Interviewer: The target is an acyl carrier protein from Pseudomonas: MADPHSEMVIRCIVERLGLDRPPPVETRLIDLGMDSLDIVELLEDINKETGETISVKAISEGTTVSQLTALTRVQ

The starting binder is a nanobody, numbered sequentially along its chain: QVQLVETGGGLVQAGGSLRLSCAASGNTDGIDIMGWYRQAPGKQRELVAAINTGGRTVYADSVQGRFTISRDNAKNAVYLQMNSLTPEDTAVYFCNAYDFYGANSWEFDQYWGQGTQVTVSS

Predicted structure:
């Protein structure tokens, strides 16, 4: 995990959810126990860090941690 | 189609209070999250507060303890009580709603109000 974008996203997840350790990057966000408000808050944290705007429409039940990090890179 | 109508913005002295209201109309059956964002000149729009149908709330750190969000699920209305206002709270405040479509609780559309100006003078 040397990519700064991936590290930032994982930090936001760990901090928002109070996790003891980073989740595997293949973990689906829904499997972390996140509800709809958790997603809204997480995206807000990430958008504030990056200056970009990731739409909630880009997120689905199948979205993994690794896919979320890819969204931060594709712009 | 969902329409959001905001009321309650205006000019207020520092230390004062203001209450924003927003009502959703149209096809509101799928709305789960309602909330408020704000945008000051030259800055990014930021989340202020949000609330889901179950009453769980979230707040930006900068407003925690000063602002209270509440909702009336029957009316699809959300309210933001803003206390202890400072000039840093000056912004256009936008009502926002997340509307579910389909069977998956993670498939959302997002709707925005037109915005209401809040100006806090010193």
């Amino acid at each position: 995990m040397a990519d700064p974008h991936s590290e930032m996203v994982i930090r936001c997840i760990v901090e928002r959810l109070g996790l003891d350790r980073p989740p595997p990057v293949e973990t689906r966000l829904i499997d972390l126990g996140m509800d709809s408000l958790d997603i809204v808050e997480l995206l807000e944290d990430i958008n504030k860090e990056t200056g970009e705007t990731i739409s909630v429409k880009a997120i689905s039940e199948g979205t993994t941690v690794s896919q979320l990090t890819a969204l931060t890179r594709v712009q | 189609q969902v329409q959001l109508v905001e009321t309650g913005g205006g000019l207020v002295q520092a230390g004062g209070s203001l209450r924003l209201s927003c009502a959703a109309s149209g096809n509101t059956d799928g709305i789960d999250i309602m909330g408020w964002y704000r945008q000051a000149p030259g800055k990014q729009r930021e989340l202020v507060a949000a609330i889901n149908t179950g009453g769980r709330t979230v707040y930006a750190d900068s407003v925690q303890g000063r602002f209270t969000i509440s909702r009336d699920n029957a009316k699809n209305a959300v309210y933001l009580q803003m206390n202890s206002l400072t000039p840093e709270d000056t912004a256009v405040y936008f009502c926002n709603a997340y509307d579910f479509y389909g069977a998956n609780s993670w498939e959302f559309d997002q709707y925005w109000g037109q915005g209401t100006q809040v100006t806090v003078s010193s």

What is the site like?

Designer: It spans helices and loops, mixing hydrophobic residues such as Ile39, Val56 and Ile59 with charged ones such as Glu44, Lys57 and Glu61. Every structure and outcome here is computed, not measured.

Interviewer: The first mutant has isoleucine in place of the binder's Asp32, in CDR1. What does the aspartate touch?

Designer: That is unknown, because the starting design, our incumbent, has no reliable pose. Predicted binding is unchanged, and the mutant is no easier to place.

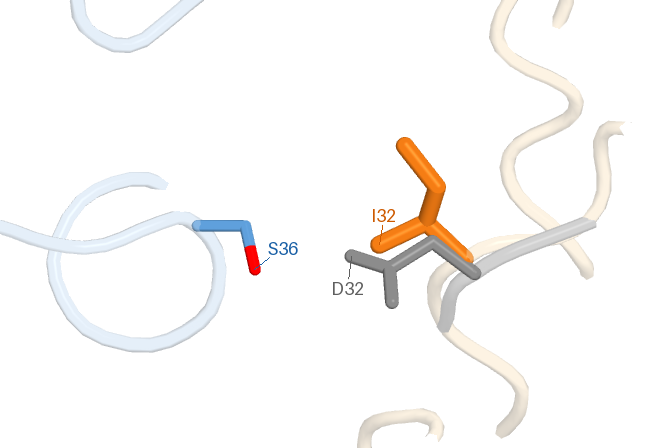
Isoleucine in place of Asp32 near target Ser36, with the old side chain gray, the new one orange and target residues blue. Throughout, dashed lines are the polar contacts of just the one model drawn; the description keeps to bonds found in a majority of the models.

Interviewer: And arginine in place of Ile51, in CDR2?

Designer: Swapping a hydrophobic side chain for a long, positive one leaves predicted binding about level and the pose uncertain.

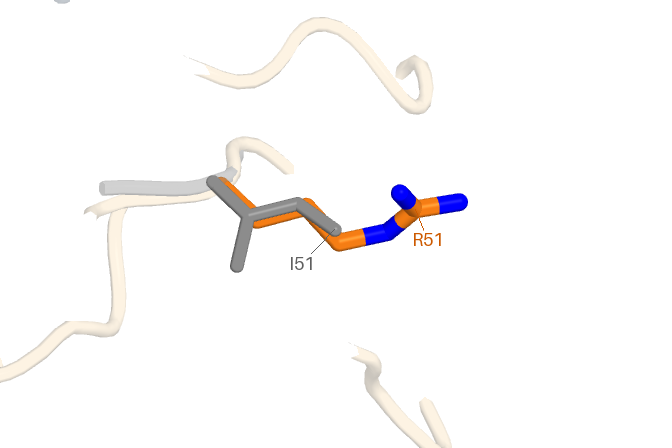
Arginine in place of Ile51, with no target residue close enough to draw.

Interviewer: What about phenylalanine in place of Tyr98 and tyrosine in place of Phe108, both in CDR3?

Designer: One ring loses a hydroxyl and the other gains one. The modelled interface neither improves nor deteriorates, and no dependable contacts emerge.

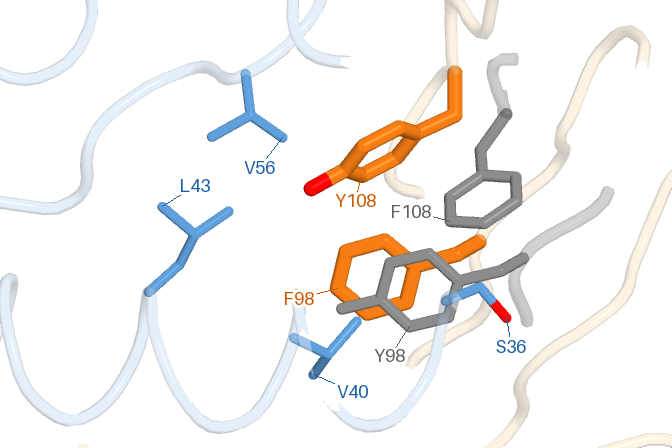
Phenylalanine at 98 and tyrosine at 108, with target Ser36, Val40, Leu43 and Val56.

Interviewer: Tyrosine in place of CDR2's Val58, with histidine in place of Tyr98?

Designer: Neither original residue has a known partner. Predicted binding is essentially unchanged, with the pose still unresolved.

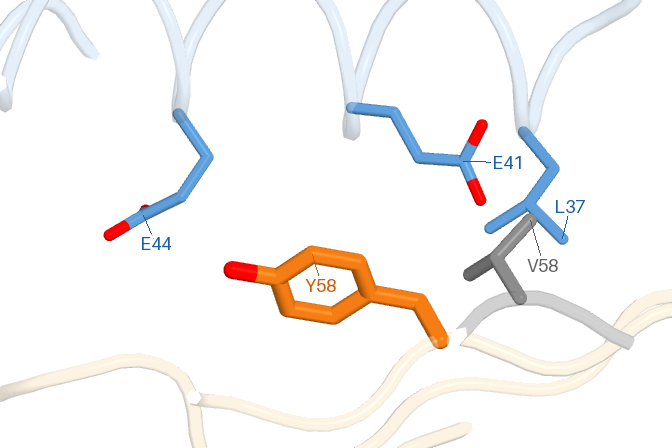
Tyrosine in place of Val58, with target Leu37, Glu41 and Glu44.

Interviewer: Threonine in place of Val58, alone?

Designer: That keeps the branched shape and adds polarity. It makes no real difference to predicted binding or to the uncertain pose.

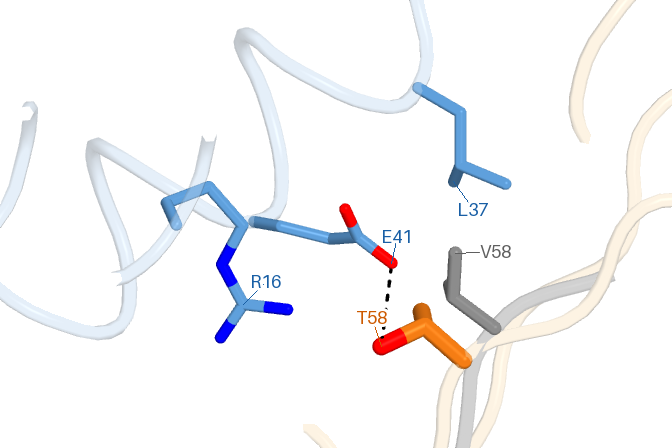
Threonine in place of Val58, with target Arg16, Leu37 and Glu41.

Interviewer: Leucine in place of Asp32, plus histidine in place of CDR3's Trp106?

Designer: Predicted binding is reduced. Losing tryptophan's broad surface may matter, but there is no trustworthy pose to explain the drop or separate the replacements.

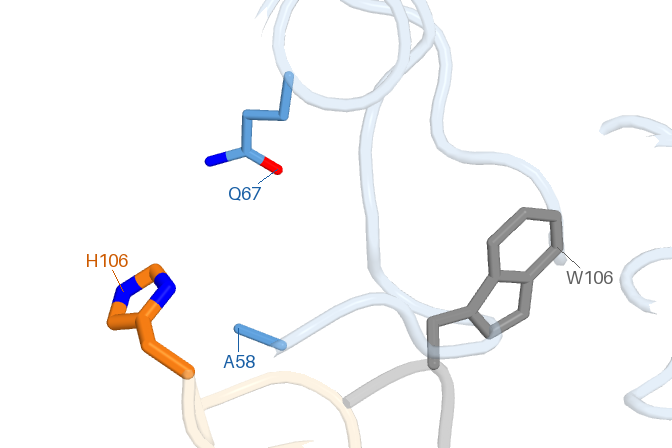
Histidine in place of Trp106, with the old binder laid onto the new pose, near target Ala58 and Gln67.

Interviewer: Does arginine in place of Asp32 change anything?

Designer: Reversing the charge leaves predicted binding where it is, and the nanobody still has no settled position.

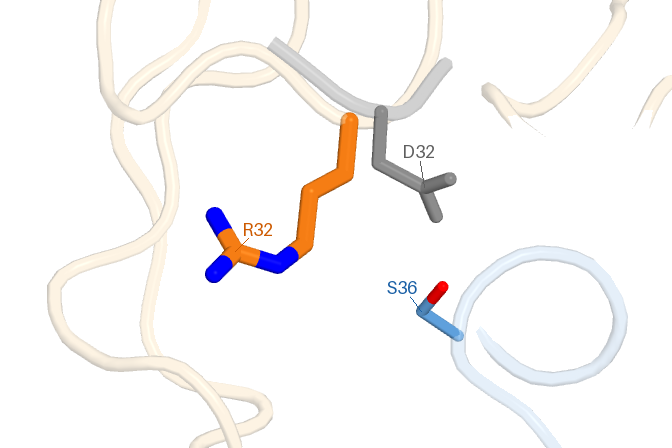
Arginine in place of Asp32, with target Ser36.

Interviewer: Tyrosine in place of CDR2's Arg56, with valine in place of Phe108?

Designer: The pair removes a positive charge and shrinks a hydrophobic side chain. Predicted binding is reduced, and without a credible pose the cause stays open.

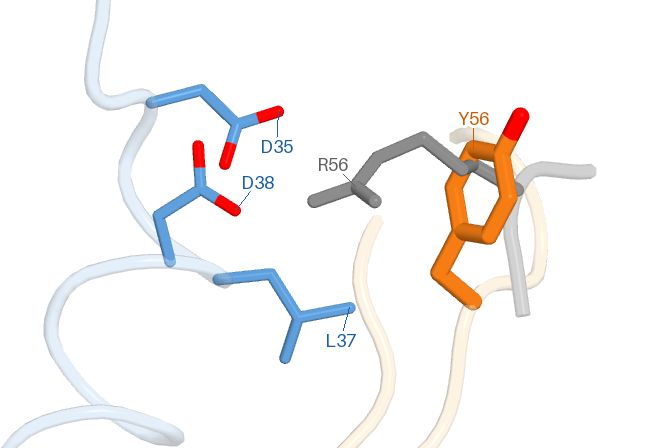
Tyrosine in place of Arg56, with target Asp35, Leu37 and Asp38.

Interviewer: Valine in place of Tyr98, with arginine in place of Ser105, both in CDR3?

Designer: Their original contacts are unknown too. The modelled interface improves, and this mutant becomes the incumbent. In the pose that emerges, Val98 rests against the target's Val56, while Arg105 has no consistent partner. A compact hydrophobic residue may fit there better than a ring, though neither replacement can be credited alone.

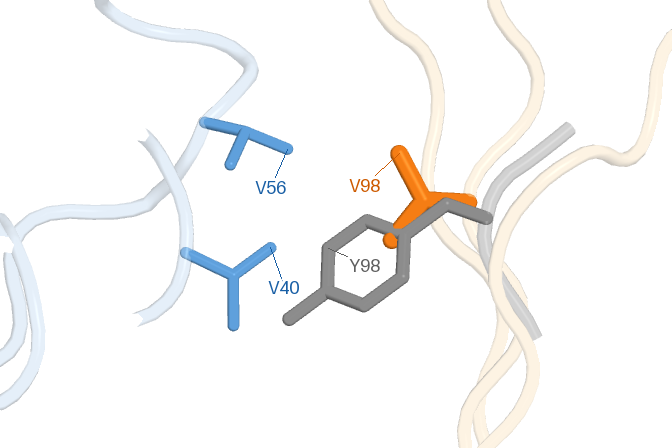
Valine in place of Tyr98, with target Val40 and Val56.

Interviewer: What about leucine in place of Phe108?

Designer: The ring lies against the target's Ile39, Val56 and Ile59. With leucine, the modelled interface deteriorates. It keeps Val56 and Ile59 but misses Ile39, and the binder's Trp106 loses a backbone hydrogen bond to the target's Glu61. Leucine probably fills this hydrophobic patch less fully, so phenylalanine stays.

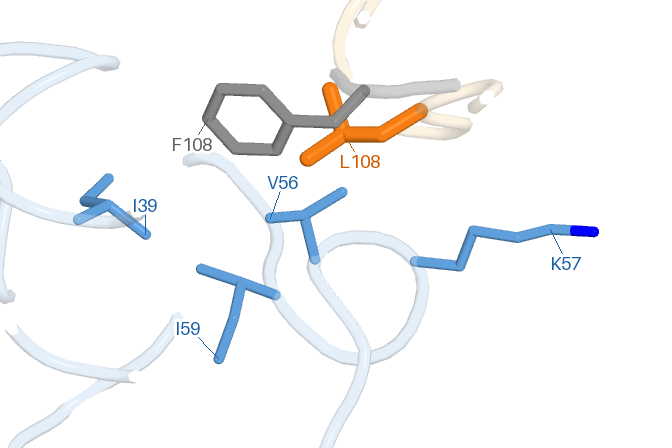
Leucine in place of Phe108, with target Ile39, Val56, Lys57 and Ile59.

Interviewer: Glutamate in place of Gln110, in CDR3?

Designer: The glutamine leans on the target's Val56 and Lys57. Predicted binding is improved, giving a new incumbent. Glutamate keeps both contacts and adds a hydrogen bond to the target's Ser55. Its negative charge may strengthen such a bond and suit the nearby lysine, although no salt bridge appears.

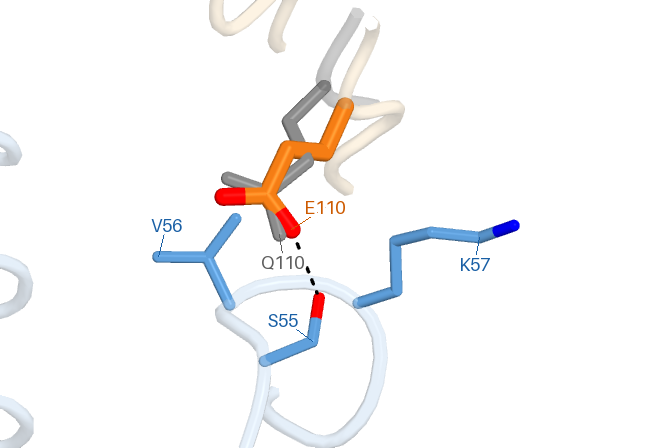
Glutamate in place of Gln110, with target Ser55, Val56 and Lys57.

Interviewer: Asparagine in place of Trp106, with tryptophan in place of CDR3's Asp109?

Designer: Trp106 covers the target's Ile30, Ile39, Ile59, Ser60 and Glu61, whereas Asp109 only grazes Lys57. Predicted binding is sharply reduced. Asn106 makes just a backbone hydrogen bond with Glu61, Trp109 finds no stable contact, and the binder's Phe108 shifts from Ile59 to Ile39. The lost packing at 106 is the likely cause, though the replacements come together.

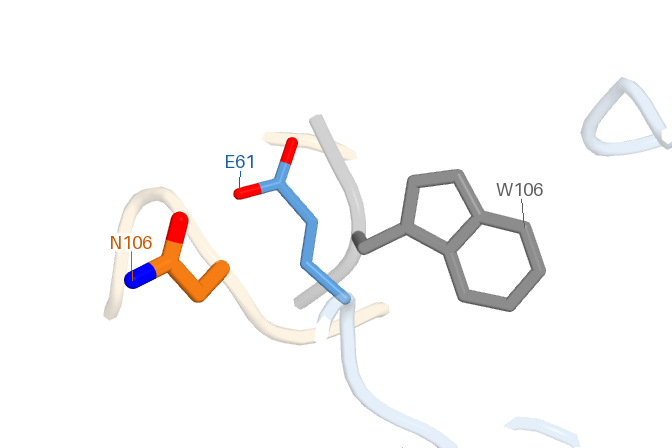
Asparagine in place of Trp106, with the old binder laid onto the new pose, near target Glu61.

Interviewer: Glycine in place of Asn104, also in CDR3?

Designer: The asparagine hydrogen-bonds to the target's Glu61. Predicted binding is about unchanged, so the incumbent stands. Glycine hardly reaches Glu61, which suggests that this bond contributes little.

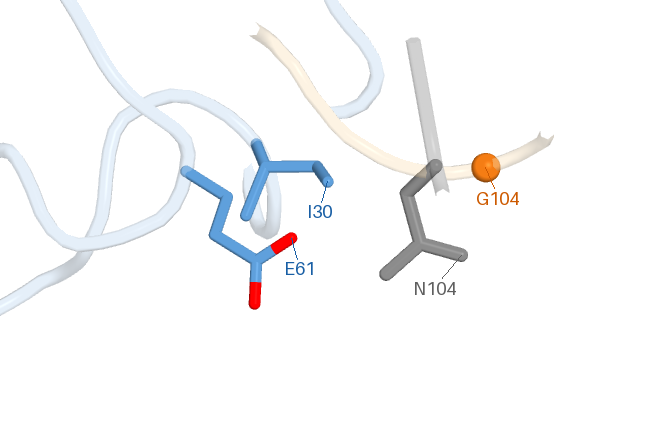
Glycine in place of Asn104, with target Ile30 and Glu61.

Interviewer: Phenylalanine in place of Trp106, with glutamine back in place of Glu110?

Designer: Trp106 has that broad footprint, and Glu110 meets the target's Ser55, Val56 and Lys57. The modelled interface deteriorates severely. Phe106 loses Ile59, Gln110 loses Lys57, and the binder's framework Gln44 drops its hydrogen bond to the backbone of the target's Asn47. The smaller ring and the missing charge may both cost something. Glutamine bonds to Ser55 here too, so that bond alone probably doesn't explain glutamate's advantage.

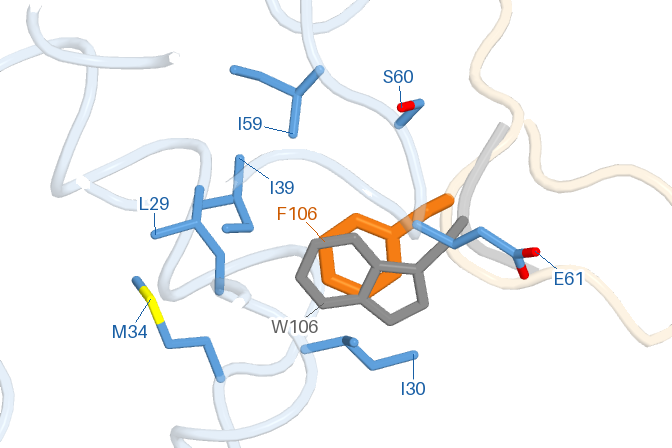
Phenylalanine in place of Trp106, with target Leu29, Ile30, Met34, Ile39, Ile59, Ser60 and Glu61.

Interviewer: Leucine in place of Val98, with glutamate in place of Phe108?

Designer: Both incumbent residues touch the target's Val56, and Phe108 also meets Ile59. Predicted binding is greatly reduced. Leu98 keeps Val56, but Glu108 merely brushes Lys57. The binder's Phe100 picks up Ile39 and Val56, while its Gln44 again loses Asn47. A charge facing a hydrophobic patch is the likelier problem, though leucine isn't cleared.

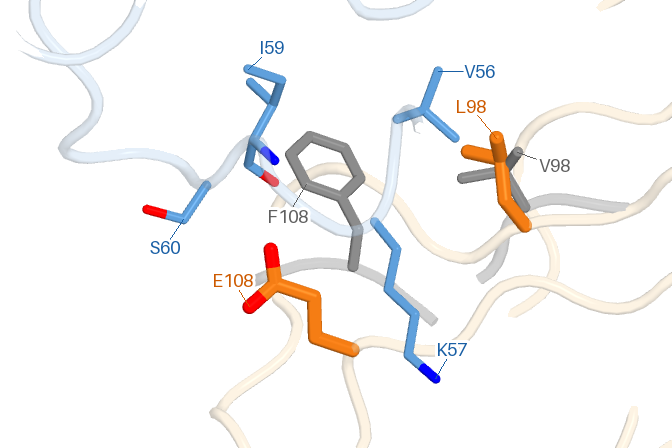
Glutamate at 108 and leucine at 98, with the old binder laid onto the new pose, near target Val56, Lys57, Ile59 and Ser60.

Interviewer: Tyrosine in place of Arg56, now with leucine in place of CDR3's Phe100?

Designer: Arg56 forms salt bridges with the target's Asp35 and Asp38 and lies against Leu37, while Phe100 touches Ser36. The modelled interface improves, and both replacements join the incumbent. Tyr56 gives up the bridges and only skims Leu37, Leu100 keeps Ser36, and the binder's Glu107 gains contact with the target's Ser60. These contacts don't readily explain the gain. Tyr56 also appears in an earlier mutant with reduced predicted binding, so it earns no separate credit.

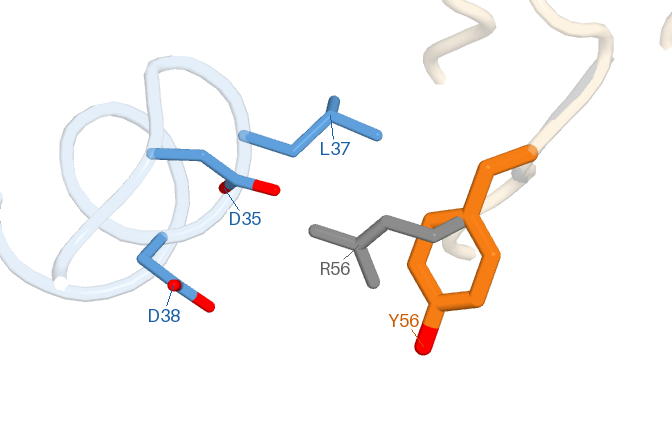
Tyrosine in place of Arg56, with target Asp35, Leu37 and Asp38.

Interviewer: Which design is best overall?

Designer: That last mutant, carrying Tyr56, Val98, Leu100, Arg105 and Glu110. Its predicted binding is greatly improved over the start, and its modelled interface is confident. Its sequence is: QVQLVETGGGLVQAGGSLRLSCAASGNTDGIDIMGWYRQAPGKQRELVAAINTGGYTVYADSVQGRFTISRDNAKNAVYLQMNSLTPEDTAVYFCNAVDLYGANRWEFDEYWGQGTQVTVSS

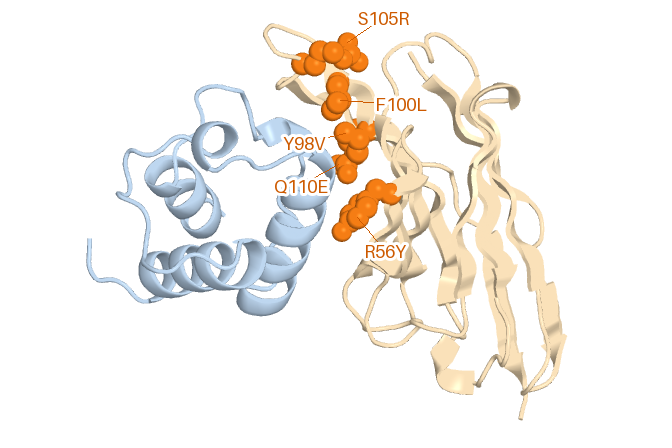
The final complex, with the target pale blue, the binder pale orange and side chains that differ from the start as orange spheres.

Interviewer: What does this target want from a binder?

Designer: The predictions favor a hydrophobic CDR3 core. Tryptophan at 106 spreads across the target's Leu29, Ile30, Met34, Ile39 and Ile59 and makes a backbone hydrogen bond with Glu61. Phenylalanine at 108 covers Val56 and Ile59, with a compact valine at 98 beside it. Glutamate is preferred to glutamine at 110, near the target's Ser55 and Lys57.

Around that core, the binder's Asp32, Ile33 and Leu100 meet the target's Ser36, and its framework Gln44 and Glu46 make polar contacts with Asn47 and Lys48, respectively. The hydrogen bond from Asn104 and the salt bridges from Arg56 look dispensable. The predictions argue against shrinking the rings at 106 or 108 or putting a charge at 108, although only leucine at 108 shows such a cost in isolation.